Minibinder against a pathogen-related protein: reading the interface one mutant at a time

Start with the tryptophan. It sits on a helix of the target, a large aromatic side chain that a binder can cover, and the starting design gathers several residues around it. The target is Pathogen-related protein from Dikarya, and the binder is an 89-residue minibinder. Everything below, structures and rankings alike, comes from computation; nothing here has been measured at the bench.

Target sequence: MSFPDYMLDPNAVLKDSKHPSSSCTWLYINLYFASLDAQWRYKAAPNYTNTNRVFEETKSTNWGEGKLELLVQNLVKNWEKEASYKIDAKEWRTISQDKYEFRLNGGPASNANDMLRIGTYNASIGEHGVKGVYETKEMDFHSSHKLFKGVMKTFNWEVVELIGGPPKVAIKWRHWGVMSGNYRAKLSSGRTVRAKATGKLIEVFGMTTAEVNDKFQVTSLETFWEPDQMFRQLVEGGLEDFEEGLDVGEKVEAIEPEEGAGSAAPGATCPIGLNRSSKL

Starting binder sequence: SEVKAMKNDLEESIAKTAAVLAKVERTNAKLENPQDLSDEEEKQAEKRMDRLLKKFKKMYRKTKKKHDKYMVEYAKFLANGGSEAELAN

Predicted starting complex, target first:
Amino acid sequence: MSFPDYMLDPNAVLKDSKHPSSSCTWLYINLYFASLDAQWRYKAAPNYTNTNRVFEETKSTNWGEGKLELLVQNLVKNWEKEASYKIDAKEWRTISQDKYEFRLNGGPASNANDMLRIGTYNASIGEHGVKGVYETKEMDFHSSHKLFKGVMKTFNWEVVELIGGPPKVAIKWRHWGVMSGNYRAKLSSGRTVRAKATGKLIEVFGMTTAEVNDKFQVTSLETFWEPDQMFRQLVEGGLEDFEEGLDVGEKVEAIEPEEGAGSAAPGATCPIGLNRSSKL
Amino acid sequence: SEVKAMKNDLEESIAKTAAVLAKVERTNAKLENPQDLSDEEEKQAEKRMDRLLKKFKKMYRKTKKKHDKYMVEYAKFLANGGSEAELAN
Repeated sequence: MSFPDYMLDPNAVLKDSKHPSSSCTWLYINLYFASLDAQWRYKAAPNYTNTNRVFEETKSTNWGEGKLELLVQNLVKNWEKEASYKIDAKEWRTISQDKYEFRLNGGPASNANDMLRIGTYNASIGEHGVKGVYETKEMDFHSSHKLFKGVMKTFNWEVVELIGGPPKVAIKWRHWGVMSGNYRAKLSSGRTVRAKATGKLIEVFGMTTAEVNDKFQVTSLETFWEPDQMFRQLVEGGLEDFEEGLDVGEKVEAIEPEEGAGSAAPGATCPIGLNRSSKL
Repeated sequence: SEVKAMKNDLEESIAKTAAVLAKVERTNAKLENPQDLSDEEEKQAEKRMDRLLKKFKKMYRKTKKKHDKYMVEYAKFLANGGSEAELAN
């Protein structure tokens, strides 16, 4: 049986744009221009270097090559990258274009375009949010993405246990990160609530049922968890209000190492087939 | 000669396009780490990114036209017995 690349490599979808890697300036420019075919939210594939390193250093499990747990882990990690960073759902390779739905806690189904409209984090938190801490209706895709990526720069996910097997599995998962940035969310009152970075581990557990078609594209995901698990840990050091007009971001002194710079730098060498004989 | 002049013009256009691309890359690097920016700084970086991408695309298309034209003339130059040494700077 042959598996798609996104079940064998947790970073497979990050390669969907050709990442520029060339010492030939004109070739690099062409590859960069081609990568701008608008599939990535921030105009290039996101950088998971630190997240991947911290994953390997802090994961609680070590699934061997070929194990179903690893195949499913890779699938979901690639799905998360597409759901978070690909702006056109037609480019999501991890889902069935004919039939895909996401549900939270028995709620109504969302298709991929619903998730792009609402926000992937918002779809996973739910429309009611967490009272006094996170009001989903006051957050869009951009603000929720900025919040959660800012609060935990290396927010990781792993399969702890699987039940069942293809085409449908139940996944017990662990999701964790260090609270390295301030939590900041706008409430319907117009006030902003903020919790200072604690430097402590945020760790949550939940269950997801997943179903795939015969091409191993996701047709159904349903996640069961209590979002308050996460928010209680985020606000453990206290939650404070700000008056309207205190809209400048506050940056915490470095509690953890900073994330690396962007990964848009050119690669090392020209591919052999693109040297001087391929025209200037 | 005319082919050498076209080559030099293309190289200059490539260099100018690369300079704009470097600005695109630096601005994108900021946007990939939005937690390091205030809301106003992020809004300003997004506006700058939009402007730079429009400029980059415009310059790319101009350079592409020069490149394609040069490749046609370069092929004729070689077919007529020209050598790469004659195009060196």

In the starting model, the target's W26 is covered by the binder's I14, Y60, T63, K64 and H67. Next to it, the binder's F56 packs among the target's I29, Y32, F33 and L36. Around this greasy core the target is basic: binder acids D36, D39 and E42 pair with its K153 and K146. The binder uses two helices joined by a loop. The starting design is the first reference, and each mutant is compared with the reference of the moment.

1. The first mutant has one replacement, A to K at position 22 on the binder's helix 1. It ranks level with the reference, which stays. Neither alanine nor lysine has a steady contact with the target, so a small side chain is exchanged for a long charged one away from the interface. The modelled pose shifts somewhat, but the contacts give no reason to expect a gain or a loss.

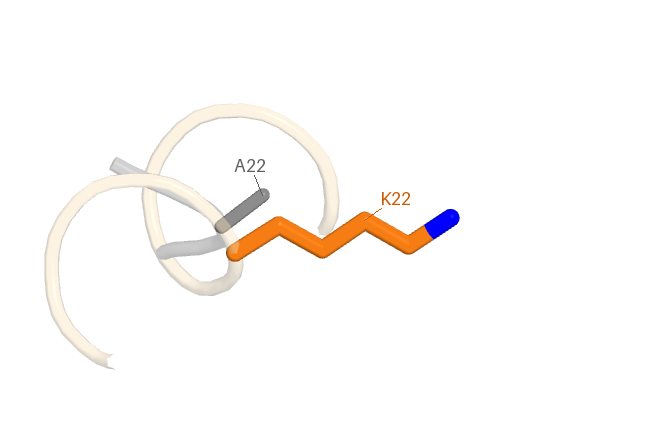
Close-up of A22K, old side chain in gray and new one in orange, with no target residue near enough to be drawn. These views use one predicted model apiece and draw its polar contacts as dashes; the text goes by what most predictions agree on, which may be fewer bonds.

2. This mutant combines E to Q at position 25 on helix 1 with L to F at position 37 in the loop. The calculation sees no real difference, and the reference is kept. E25 hydrogen-bonds to the target's Y28 and packs on Y28 and Y32; Q25 keeps the hydrogen bond and the Y32 packing. Glutamine is still polar, which probably explains the tolerance. Position 37 has only marginal contact either way, grazing K146 as leucine and K251 as phenylalanine. New packing on the target's I272 by L10, E11 and Y70 brings no predicted gain.

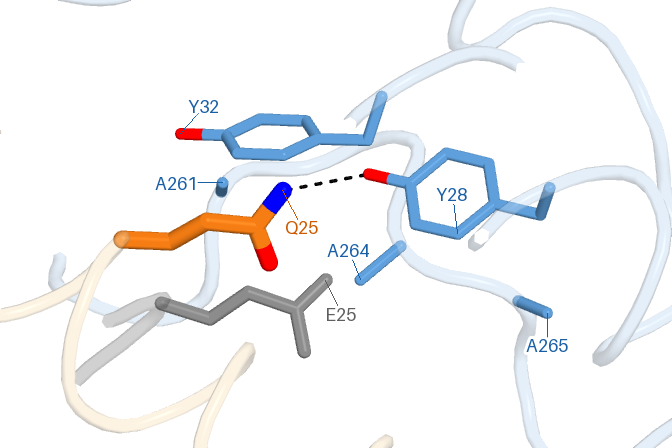
Close-up of E25Q beside the target's Y28 and Y32.

3. Here M becomes W at position 49 on helix 2. The mutant scores neither above nor below the reference in any meaningful way, so nothing is carried forward. Methionine packs on the target's K43, and so does tryptophan. The larger ring finds no additional partner there, which may be why its size earns nothing. The pose moves a little, and I14 picks up contact with I272.

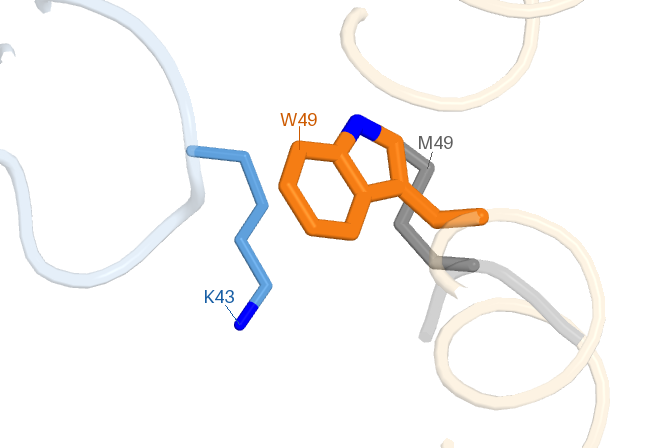
Close-up of M49W at the target's K43.

4. Three replacements on helix 2 come together: Y to H at position 60, K to F at position 64 and Y to V at position 70. The mutant ranks worse, and the reference stands. Y60 packs on the target's W26, I29, N30 and F33 and hydrogen-bonds to N30, while K64 lies against W26. Y70 has no steady contact. The mutant's model is too uncertain to read new contacts from. Histidine is smaller and more polar than tyrosine, so lost packing at position 60 is a plausible cause, but the trio can't be separated.

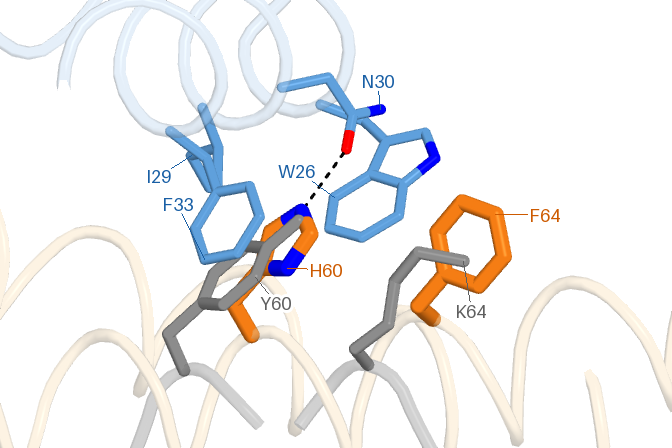
Close-up of Y60H and K64F near the target's W26, I29, N30 and F33.

5. This mutant has I to P at position 14 on helix 1 and F to I at position 56 on helix 2. It scores far below the reference and is dropped. I14 packs on the target's T25 and W26; F56 fills the space between I29, Y32, F33 and L36. No trustworthy bound model comes back. Proline generally disrupts a helix, and isoleucine lacks the aromatic ring, so either replacement could be responsible.

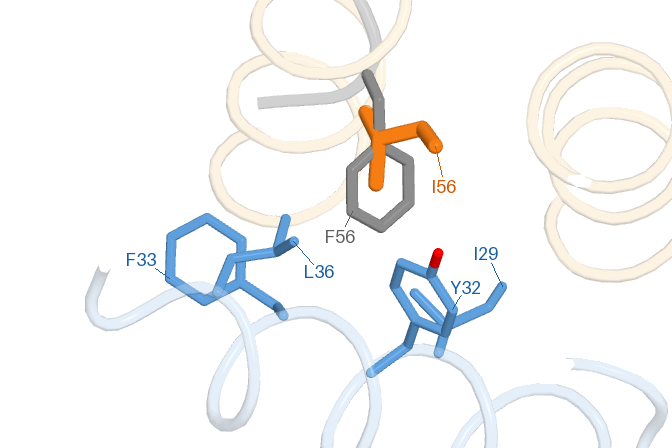
Close-up of F56I, laid onto the earlier design's pose, among the target's I29, Y32, F33 and L36.

6. Next come N to H at position 28 on helix 1 and D to T at position 36 in the loop. The pair is favored by the calculation and becomes the new reference. N28 only grazes the target's Y42, K43 and A44, whereas H28 packs on Y42 and A44 and hydrogen-bonds to the backbone of A44. At position 36 the salt bridge with K153 disappears, and threonine makes no steady contact. The new contacts of H28 are the likelier source of the gain, though the two changes are never tested apart. L10, E11 and I14 also reach I272.

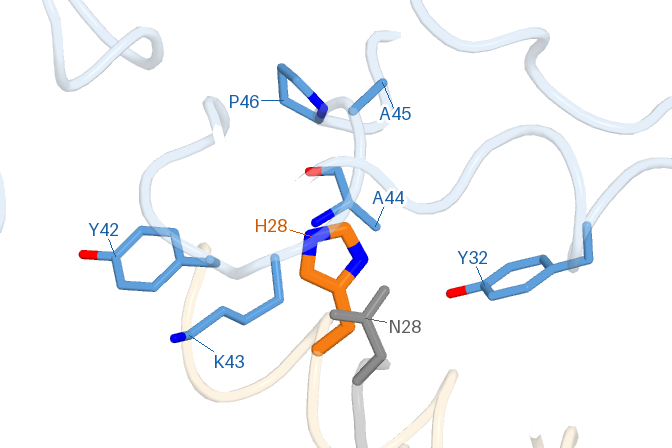
Close-up of N28H with the target's Y42, K43 and A44.

7. A to K at position 22 returns, now on the new reference. Again the predicted change is negligible, and the reference is unchanged. Lysine still has no steady target contact, as in the first mutant. E42 regains some packing on the target's K146, without a visible benefit. Two backgrounds now agree that this position is indifferent to the swap.

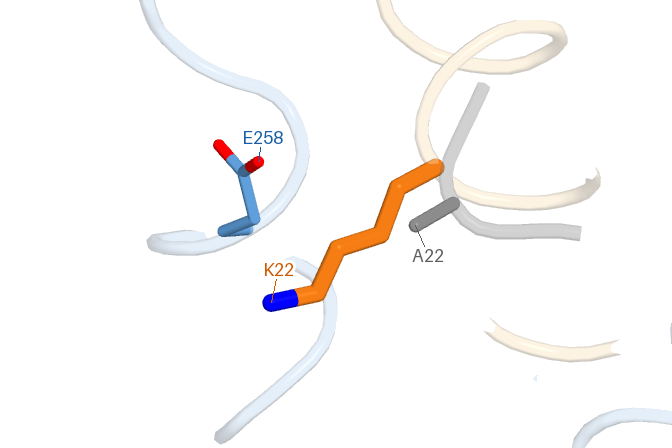
Close-up of A22K with the target's E258, the only target residue drawn.

8. The single replacement is A to S at position 29 on helix 1. It ranks on a par with the reference, so alanine remains. A29 has no steady contact, and S29 merely grazes the target's P257. Adding one small polar group at the rim gives the interface little to work with, which fits the flat result.

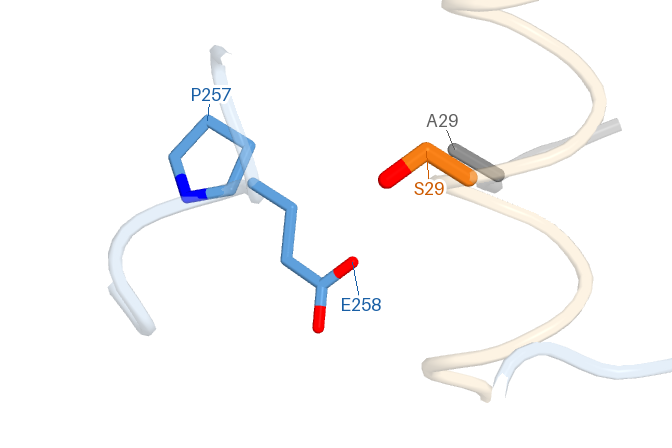
Close-up of A29S near the target's P257 and E258.

9. N gives way to W at position 33, in the loop. This one replacement is predicted to destabilize the complex severely, and the reference keeps its asparagine. N33 lies lightly against the target's K149, G150 and K153. With tryptophan, no reliable bound arrangement is found. The likely problem is bulk: a large, mostly nonpolar ring is placed where a small polar residue sits close to the target.

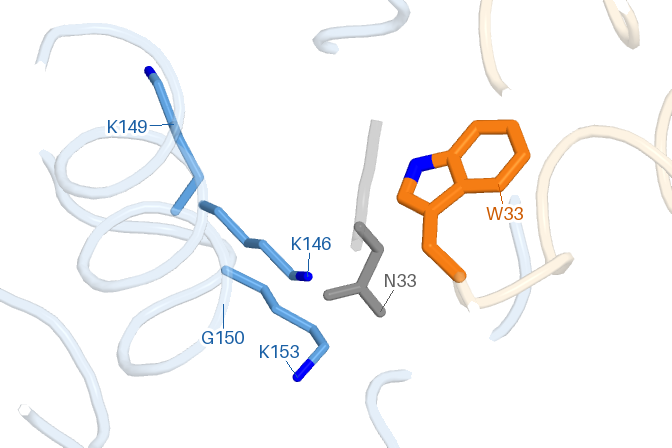
Close-up of N33W, laid onto the earlier design's pose, with the target's K146, K149, G150 and K153.

10. E becomes F at position 46 on helix 2. The result is a large predicted gain, and this mutant is the new reference. E46 has no steady contact, while F46 packs on the target's Y42 and K43. A phenylalanine ring can pack against tyrosine and against the long side chain of lysine, so a previously idle position probably now adds to the interface. Because this is the only change, the gain belongs to it.

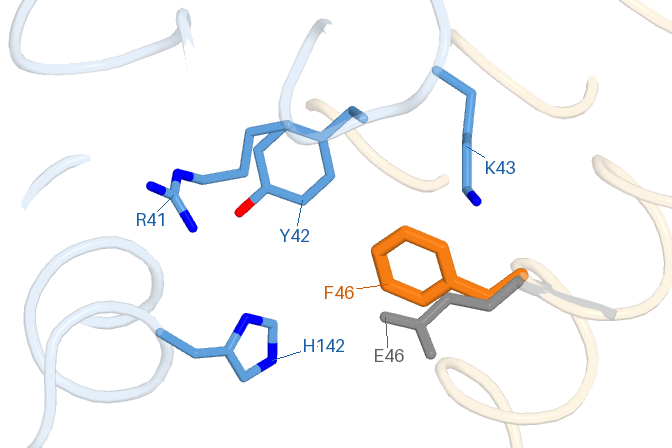
Close-up of E46F with the target's Y42 and K43.

11. Three helix 1 positions change: L to R at 21, V to Y at 24 and H to F at 28. The mutant ranks far worse, and the reference holds. L21 packs on the target's Y28, I29 and Y32, V24 packs on Y32, and H28 has its packing and the hydrogen bond to the backbone of A44. The new model is not dependable. Arginine puts charge into a greasy patch, and phenylalanine cannot make histidine's side-chain hydrogen bond; both are reasonable suspects, neither isolated.

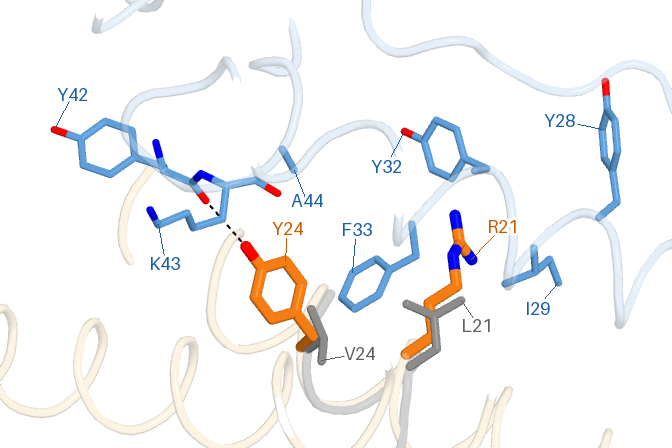
Close-up of L21R and V24Y near the target's Y28, I29 and Y32.

12. This mutant carries E to A at position 25, S to R at position 38 and H to K at position 67. It is strongly disfavored by the calculation and goes no further. In the reference, E25 hydrogen-bonds to the target's Y28, packs on Y28 and Y32 and pairs with R276. S38 only brushes K146, and H67 packs on and hydrogen-bonds to W26. Alanine can do none of E25's polar work, and R38 adds positive charge near a lysine. Either could contribute, but the bound model is too uncertain to decide.

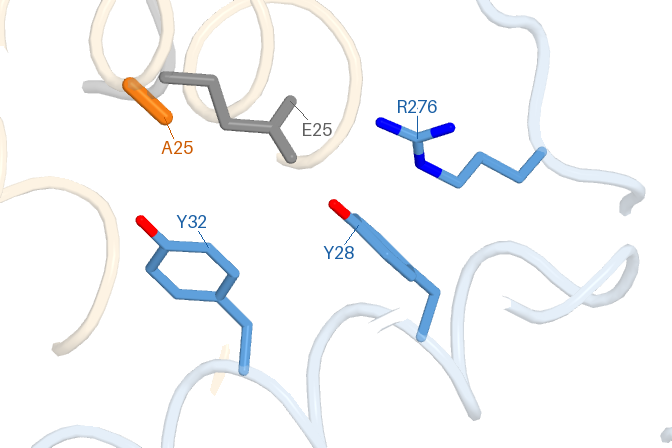
Close-up of E25A, laid onto the earlier design's pose, with the target's Y28, Y32 and R276.

13. A to K at position 22 is joined by Q to Y at position 35 in the loop and L to E at position 78 on helix 2. The mutant scores above the reference and replaces it. Positions 22 and 78 have no steady target contact before or after. Q35 packs on the target's G150 and hydrogen-bonds to the backbone of N182; Y35 keeps the G150 packing and gives up that bond. Since A22K is neutral alone on two earlier backgrounds, the gain more likely involves Y35, E78 or the combination. The contacts don't say which.

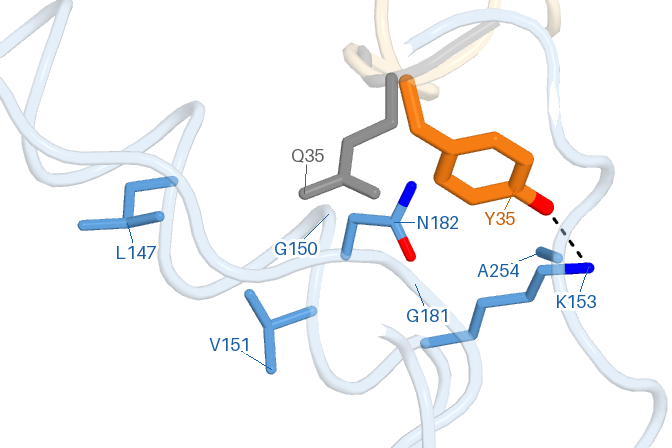
Close-up of Q35Y beside the target's G150 and N182.

14. The replacements are E to Q at position 32 on helix 1, P to E at position 34 in the loop and F to W at position 56 on helix 2. Together they rank far below the reference, which is retained. E32 packs on the target's P46 and hydrogen-bonds to the backbone of N47, P34 packs on K146 and G150, and F56 sits among I29, Y32, F33 and L36. No confident model replaces these contacts. Tryptophan may be too large for the space F56 fills, but the other two changes could matter as well.

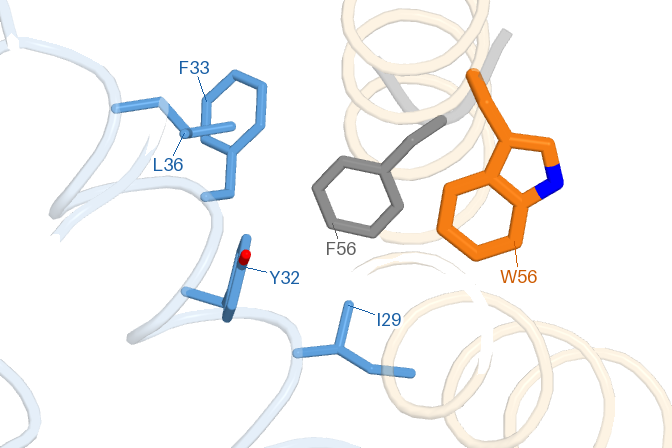
Close-up of F56W, laid onto the earlier design's pose, among the target's I29, Y32, F33 and L36.

15. Three helix 2 replacements arrive together: E to A at position 42, T to F at position 63 and M to V at position 71. The predicted loss is large, and the reference survives. E42 hydrogen-bonds to the target's H142 and pairs with K146; A42 has no steady contact. F63 actually gains, spreading from W26 to I29 and N30, while position 71 stays out of contact. The pose shifts, and F46, Y60 and K64 lose some packing. Losing the acid beside a lysine is a plausible cause, though not an isolated one.

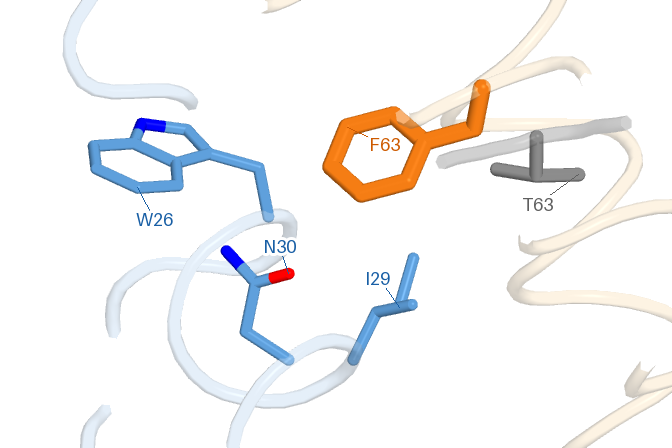
Close-up of T63F with the target's W26, I29 and N30.

The best design overall is therefore mutant 13, which carries A22K, N28H, Y35 in place of Q35, D36T, E46F and L78E. It ranks far better than the starting design, and its modelled interface is confident.

Final binder sequence: SEVKAMKNDLEESIAKTAAVLKKVERTHAKLENPYTLSDEEEKQAFKRMDRLLKKFKKMYRKTKKKHDKYMVEYAKFEANGGSEAELAN

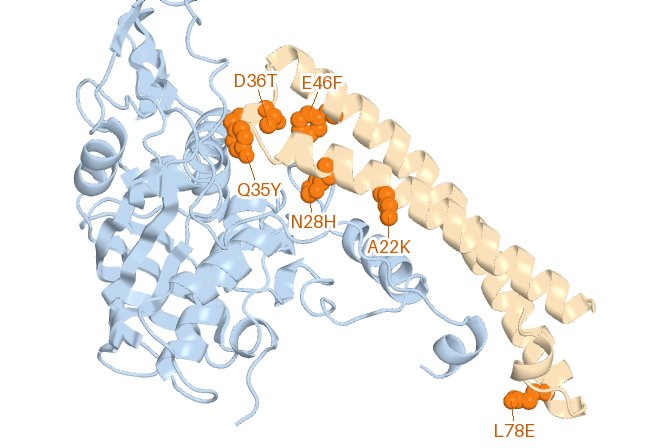
The whole final complex, target in pale blue and binder in pale orange, with the side chains that differ from the start as orange spheres.

What does this target want from a binder? The predictions favor a greasy, aromatic core with polar contacts around it. At the center, F56 fits among I29, Y32, F33 and L36; mutants with isoleucine or tryptophan there both fail, though always alongside other changes. Around W26, the favored set is I14, Y60, T63, K64 and H67, and the mutants that alter these rank worse, again only in combinations. L21 and V24 supply nonpolar packing on the neighboring helix face.

The clearest single lesson is position 46, where an aromatic ring against Y42 and K43 beats an acid that touches nothing. Histidine at 28 looks useful beside Y42 and A44, with the caveat that it arrives with D36T. That same pair suggests the salt bridge to K153 is dispensable. Acids at 39 and 42 suit K146, and position 25 appears to need a polar side chain, glutamate or glutamine, near Y28.

Avoid bulk at position 33, the one clear single-replacement loss. Be wary of proline in helix 1, of charge at position 21 and of stripping several contact residues at once. Positions 22 and 29 tolerate the changes tried, and 49 accepts methionine or tryptophan, so the predictions give little reason to spend effort there.